A leucine on one of the target's helices lay in the middle of this binding site, with greasy side chains from the binder gathered around it. The target was a VapC family toxin from a type II toxin-antitoxin system in Flavobacteriaceae, and the binder was a helical miniprotein of 63 residues. Every structure and binding effect described here came from computation, and none was measured.

Target sequence: MNKLLLDSNIIIGVANGKFDISQIENTTLLVSEITRLEVFGYHKLRSQEEKLLEQFFKNIQCLPVSKTIINLAIEFRKQKSMSIGDAIIATIAINHKLPLSTANTKDFQHIEKLDLVNPLEI

Starting binder: MKSKKYKELEKFVEKIIEKYKKKMPDTKDEDLDSMKRIIKLIFIKNPDKLEERKEEIIDLLLN

The two are predicted to dock like this:
Amino acid sequence: MNKLLLDSNIIIGVANGKFDISQIENTTLLVSEITRLEVFGYHKLRSQEEKLLEQFFKNIQCLPVSKTIINLAIEFRKQKSMSIGDAIIATIAINHKLPLSTANTKDFQHIEKLDLVNPLEI
Amino acid sequence: MKSKKYKELEKFVEKIIEKYKKKMPDTKDEDLDSMKRIIKLIFIKNPDKLEERKEEIIDLLLN
Repeated sequence: MNKLLLDSNIIIGVANGKFDISQIENTTLLVSEITRLEVFGYHKLRSQEEKLLEQFFKNIQCLPVSKTIINLAIEFRKQKSMSIGDAIIATIAINHKLPLSTANTKDFQHIEKLDLVNPLEI
Repeated sequence: MKSKKYKELEKFVEKIIEKYKKKMPDTKDEDLDSMKRIIKLIFIKNPDKLEERKEEIIDLLLN
């Protein structure tokens, strides 16, 4: 069974109809605390969407942003300009040896250790 | 490939959103569609859990 770390844009894209999620039936889905921050911290998130997304996150493993993760993410940001969120999620994926599912693979292409999955190409 | 349980999920989603629209008639179609997709996301790994958990979703949206 394959494990897959979700970037926030996958979850938001599903909600907005950009992705058809039926094709990932055989994967174990994980998120990170940074994913949770980006989804629930979104200023246009509607109340009923928020309540339903809480149910989604309730049943999936949420990986922490540990001190170790922060230290590694600092090194990534020293090498090339990256948003804080991108640096953290990439670091979590590498540290846990997980493929990262994201619609914005170009934002991560400079990271050779990172296994990227674009749901539009599954 | 959509299993029998996934088709039951789709029927549940349509039915509960129809009831929600009657309760909240000013809700935009765009928002209703987003809710449908998120409910499907909740059950993507466990469509078999629909009967067990559907009362949670009903309570969230209709009560």

That leucine was the target's Leu52, part of a hydrophobic patch with Val14, Ala15, Ile21, Leu53 and Phe56. The binder laid its second helix across the patch, while its third ran beside the target's Lys51, Gln55 and Lys58. In each round, a script made one edit to the best design so far.

The opening edit, E30D, likely left complex formation unaffected. The binder's Glu30, on the second helix, only grazed the target's Arg46, and the shorter aspartate made no lasting contact. With little to lose, the swap apparently cost little, and the starting design stayed in place.

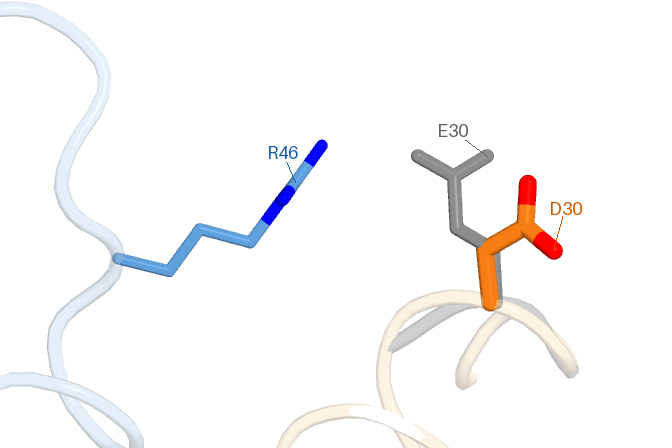
E30D beside the target's Arg46, with the old side chain in gray, the new one in orange and target residues in blue. Each close-up shows one of several predicted models, with close polar atoms joined by dashes; only those that persist from model to model count as bonds in the text.

The E56F substitution, on the third helix, reduced predicted affinity for the target. The binder's Glu56 had formed a salt bridge with the target's Lys58. Phenylalanine leaned on Gln55 instead, and the binder's Ile57 lost touch with Leu52. A bulky ring in these polar surroundings may have disturbed how the helix sat, and the edit was dropped.

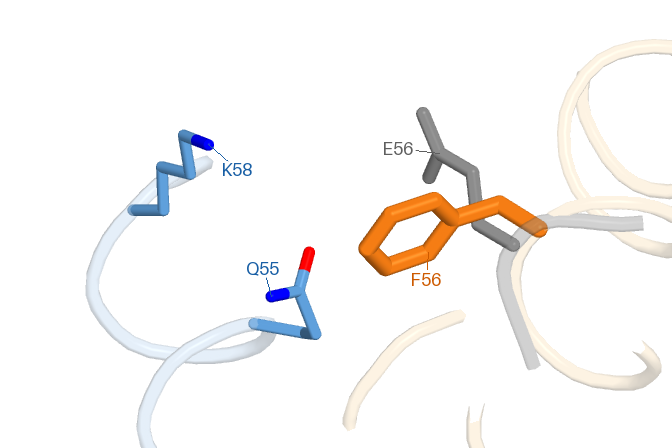
E56F with the target's Gln55 and Lys58.

For this binder, I38D was predicted to hinder binding severely. Ile38, on the second helix, had nestled among the target's Ala15, Glu49, Leu52 and Leu53. With aspartate there, the binder could not be placed on the target with confidence. Burying a charge among hydrocarbon groups is costly, and the negative charge of Glu49 probably made matters worse.

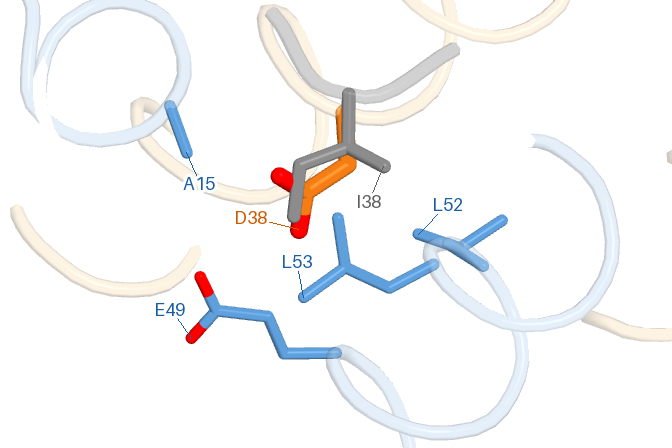
I38D with the target's Ala15, Glu49, Leu52 and Leu53.

Variant I42L came with a predicted loss of affinity. The binder's Ile42, further along the second helix, had touched the target's Leu52, Gln55 and Phe56, and leucine kept only Gln55 and Phe56. Elsewhere, the binder's Ile57 parted from Leu52 and its Arg37 from Asn16, while its Tyr6 picked up Ser22. Leucine and isoleucine differ only in where they branch, so shape was the likely issue. Isoleucine stayed.

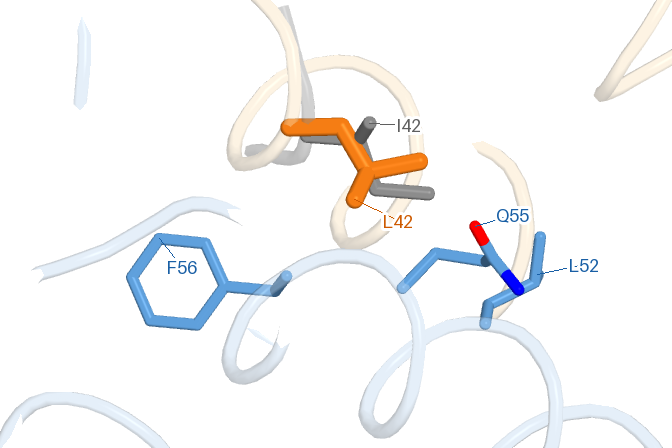
I42L with the target's Leu52, Gln55 and Phe56.

E56D likely made no real difference to complex formation. Aspartate kept the negative charge but did not sustain the salt bridge to the target's Lys58, and the binder's Lys45 also lost a hydrogen bond to the backbone of Thr27. The bridge therefore seemed to be worth little, as is common where water competes for both charges. The starting design remained the best so far.

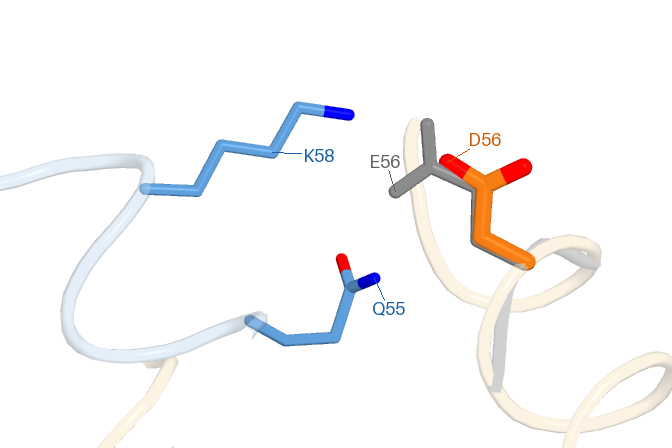
E56D with the target's Gln55 and Lys58.

The L41Y substitution sharply reduced modelled affinity. The binder's Leu41, on the second helix, rested against the target's Val14, Ile21 and Phe56. Tyrosine touched the same residues, and the binder's Lys45 even gained a contact with Glu25, so the contacts did not explain the drop. Perhaps the larger ring and its hydroxyl fitted poorly in a greasy recess. The edit was discarded.

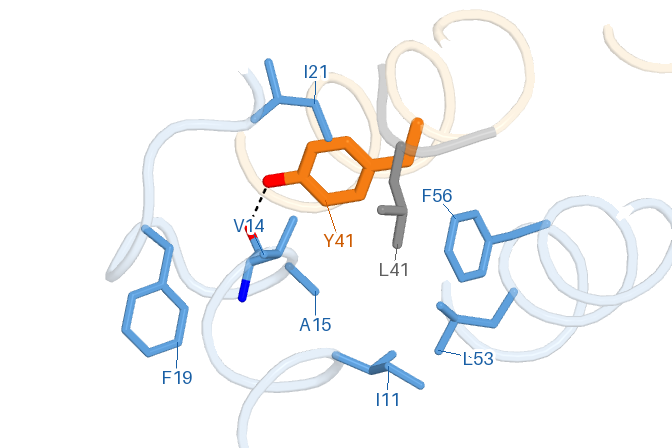
L41Y among the target's Ile11, Val14, Ala15, Phe19, Ile21, Leu53 and Phe56.

R37H was computed to be about binding-neutral. From the second helix, the binder's Arg37 lay along the target's Val14, Ala15, Asn16 and Gly17, hydrogen bonding to the backbone of Val14 and Ala15. Histidine kept the bond to Ala15 and all the packing except with Asn16, which was apparently enough. Elsewhere, the binder's Lys45 let go of Thr27 and Leu29, while its Tyr6 met Ser22 and its Ile57 met Gln55. Arginine was retained.

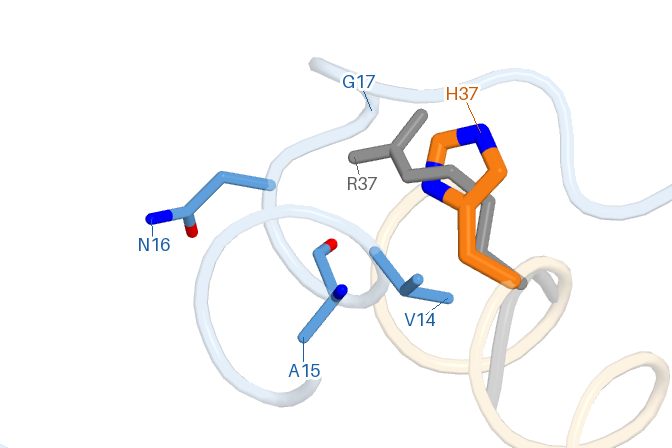
R37H along the target's Val14, Ala15, Asn16 and Gly17.

Variant R37M gave a predicted drop in affinity and was set aside. Methionine touched the target's Val14, Ala15 and Gly17, just as histidine had, but its side chain has no hydrogen bond donor, and both backbone bonds disappeared. The comparison suggested that this position needed a donor for the target's backbone more than it needed arginine in particular.

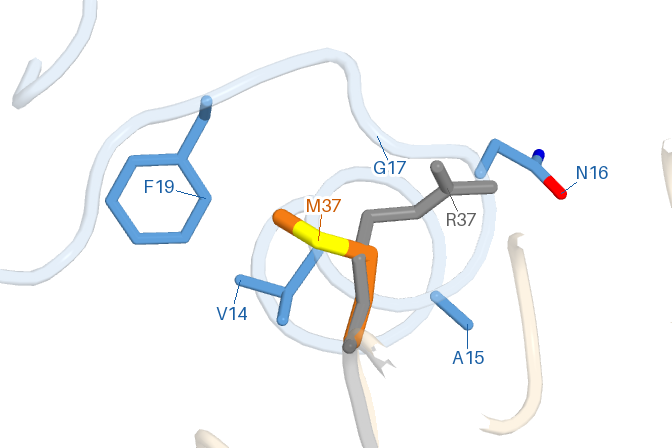
R37M with the target's Val14, Ala15, Asn16, Gly17 and Phe19.

I38K likely disfavored complex formation, and strongly. The isoleucine's packing against the target's Ala15, Glu49, Leu52 and Leu53 gave way to a model with no trustworthy binding arrangement. Lysine might in principle have paired with Glu49, but charges of both signs had now fared badly here, pointing to a pocket that suited a nonpolar occupant.

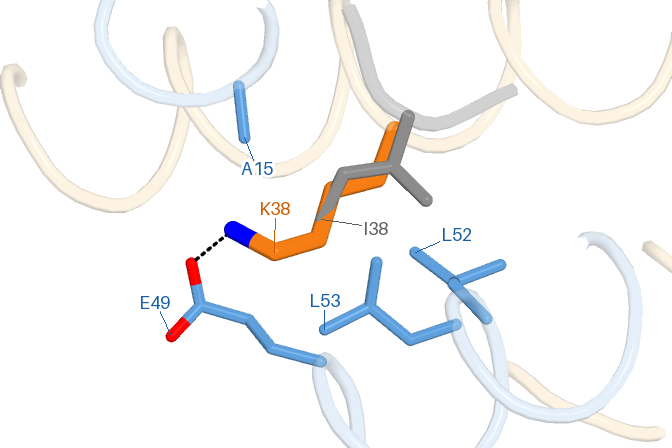
I38K with the target's Ala15, Glu49, Leu52 and Leu53.

The R53T substitution was roughly neutral for predicted affinity. The binder's Arg53, on the third helix, had hydrogen bonded to the target's Gln55, whereas threonine held no steady contact. The binder's Glu56 took up a hydrogen bond to Gln55, perhaps compensating. Its Lys45 moved from Thr27 to the target's Phe56 and Ile60, and its Arg37 left Asn16. None of this displaced the starting design.

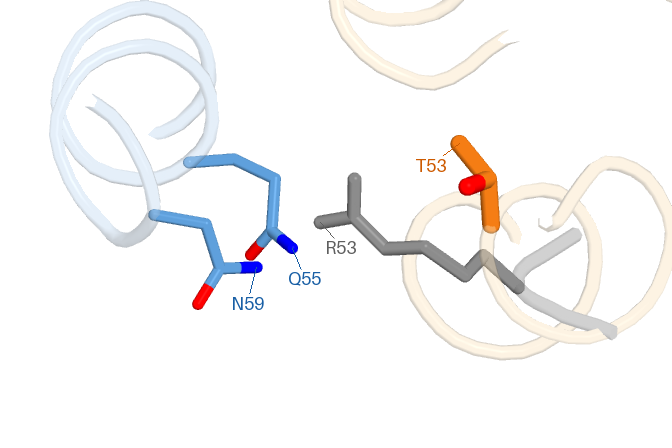
R53T near the target's Gln55 and Asn59.

For this binder, L60V was predicted to help binding. Leu60, near the end of the third helix, lay against the target's Lys51 and Gln55, and valine kept both contacts. The binder's Ile57 gained a contact with Gln55, while its Leu41 lost one with Ile21. The smaller side chain may have let the helix settle more comfortably, though the contacts alone did not establish that. This became the best design so far.

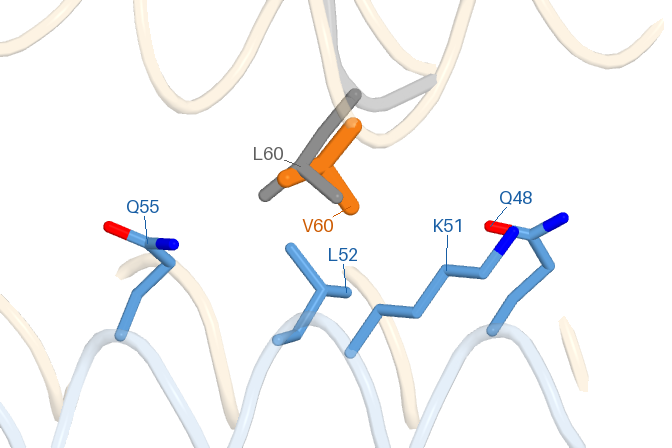
L60V with the target's Gln48, Lys51, Leu52 and Gln55.

Variant L41V, built on that design, brought a large predicted loss of affinity. The binder's Leu41 had been touching the target's Val14 and Phe56. Valine touched Ile21 and Phe56 but missed Val14, and the binder's Arg37 came away from Val14 too. With both a larger and a smaller residue faring much worse, the recess seemed closely matched to leucine, which stayed.

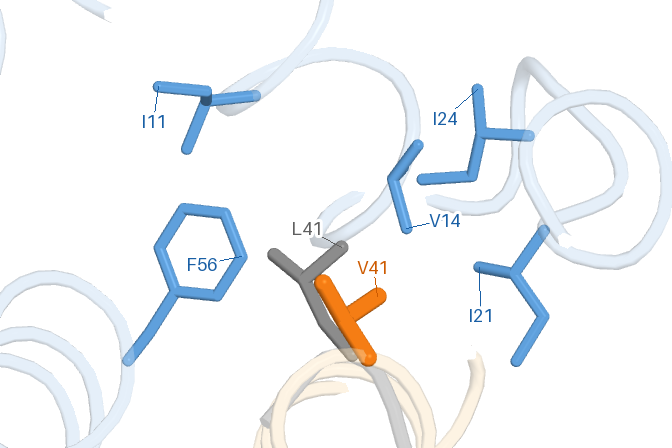
L41V among the target's Ile11, Val14, Ile21, Ile24 and Phe56.

I38F likely weighed heavily against complex formation. Once isoleucine was gone from its place among the target's Ala15, Glu49, Leu52 and Leu53, the prediction again failed to settle on a reliable complex. Phenylalanine is nonpolar, so charge could not be the whole story at this position. The pocket was probably also too tight for a rigid ring.

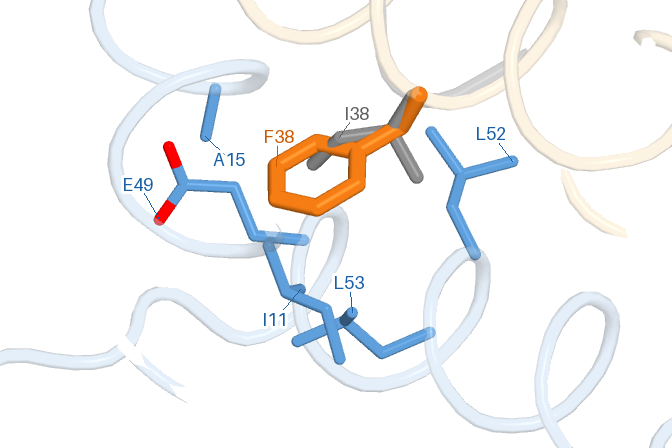
I38F with the target's Ile11, Ala15, Glu49, Leu52 and Leu53.

The D31E substitution enhanced predicted affinity for the target. The binder's Asp31, early in the second helix, had formed a salt bridge with the target's Arg46 but also sat close to the like charge of Glu49. Glutamate still lay against Arg46 and no longer crowded Glu49. The binder's Glu30 took over the salt bridge, and its Leu41 regained Ile21. The longer side chain plausibly eased a repulsion while its neighbor preserved the attraction. D31E joined L60V in the best design so far.

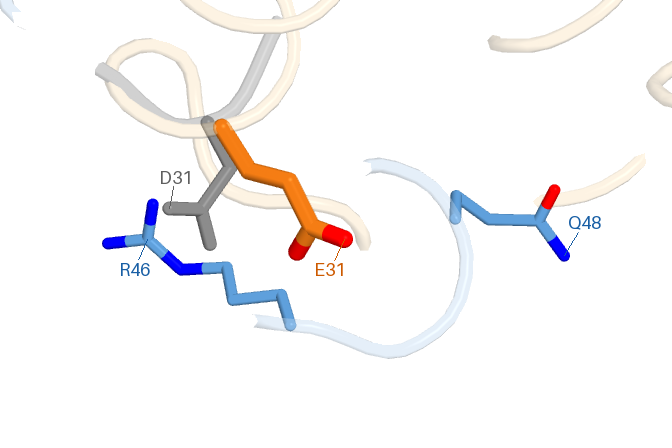
D31E with the target's Arg46 and Gln48.

In this binder, L61I was expected to hinder binding. Both leucine and isoleucine at this spot on the third helix touched the target's Leu52, and the binder's Arg53 even gained a hydrogen bond to Gln55, so the contacts offered no explanation. Isoleucine branches nearer the backbone and may have suited the helix less well. Leucine was kept.

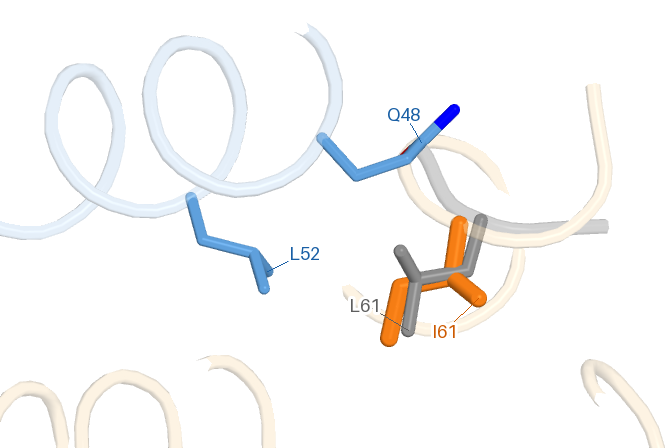
L61I with the target's Gln48 and Leu52.

Variant E56A came out level in predicted affinity and was not carried forward. Alanine gave up the salt bridge to the target's Lys58 and merely brushed Gln55, while the binder's Arg53 lost a hydrogen bond to the Gln55 backbone. Together with E56D, this suggested that the bridge was dispensable and that phenylalanine's trouble had come from the ring itself.

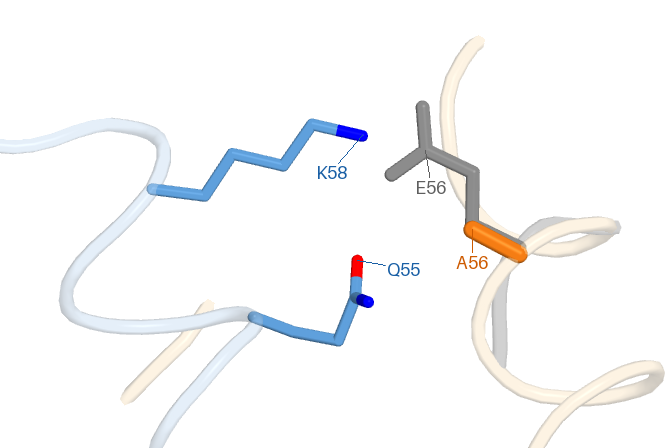
E56A with the target's Gln55 and Lys58.

The best design overall carried L60V and D31E. It was predicted to bind far better than the starting design, and its interface was modelled with confidence.

Final binder: MKSKKYKELEKFVEKIIEKYKKKMPDTKDEELDSMKRIIKLIFIKNPDKLEERKEEIIDVLLN

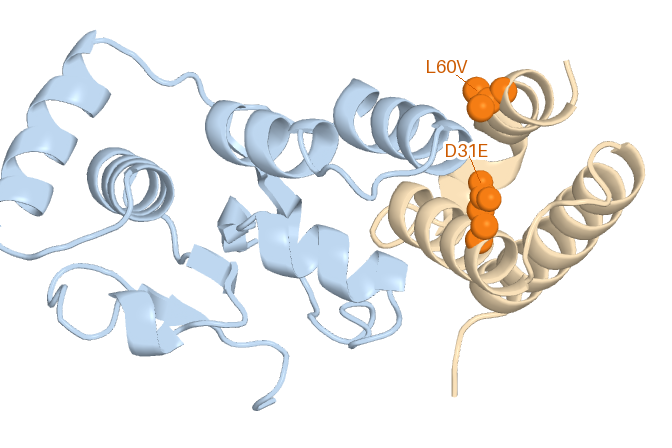
The final complex, with the target in pale blue, the binder in pale orange and the side chains that differ from the start as orange spheres.

Against this target, the predictions favored closely fitted aliphatic side chains over the hydrophobic patch. The binder's Ile38 and Leu41 were the most sensitive positions tested: position 38 tolerated neither charge nor a phenyl ring, and position 41 neither tyrosine nor valine. Even branching seemed to matter, with isoleucine preferred at 42, against the target's Gln55 and Phe56, and leucine at 61, against Leu52.

Around that core, the predictions favored a hydrogen bond donor at binder position 37, arginine or histidine, facing the backbone of the target's Ala15. They preferred compact valine to leucine at 60, and glutamate to aspartate at 31, leaving an acidic partner for the target's Arg46 without crowding its Glu49. The polar contacts of the binder's Arg53 and Glu56 looked optional, although a bulky ring at 56 was best avoided.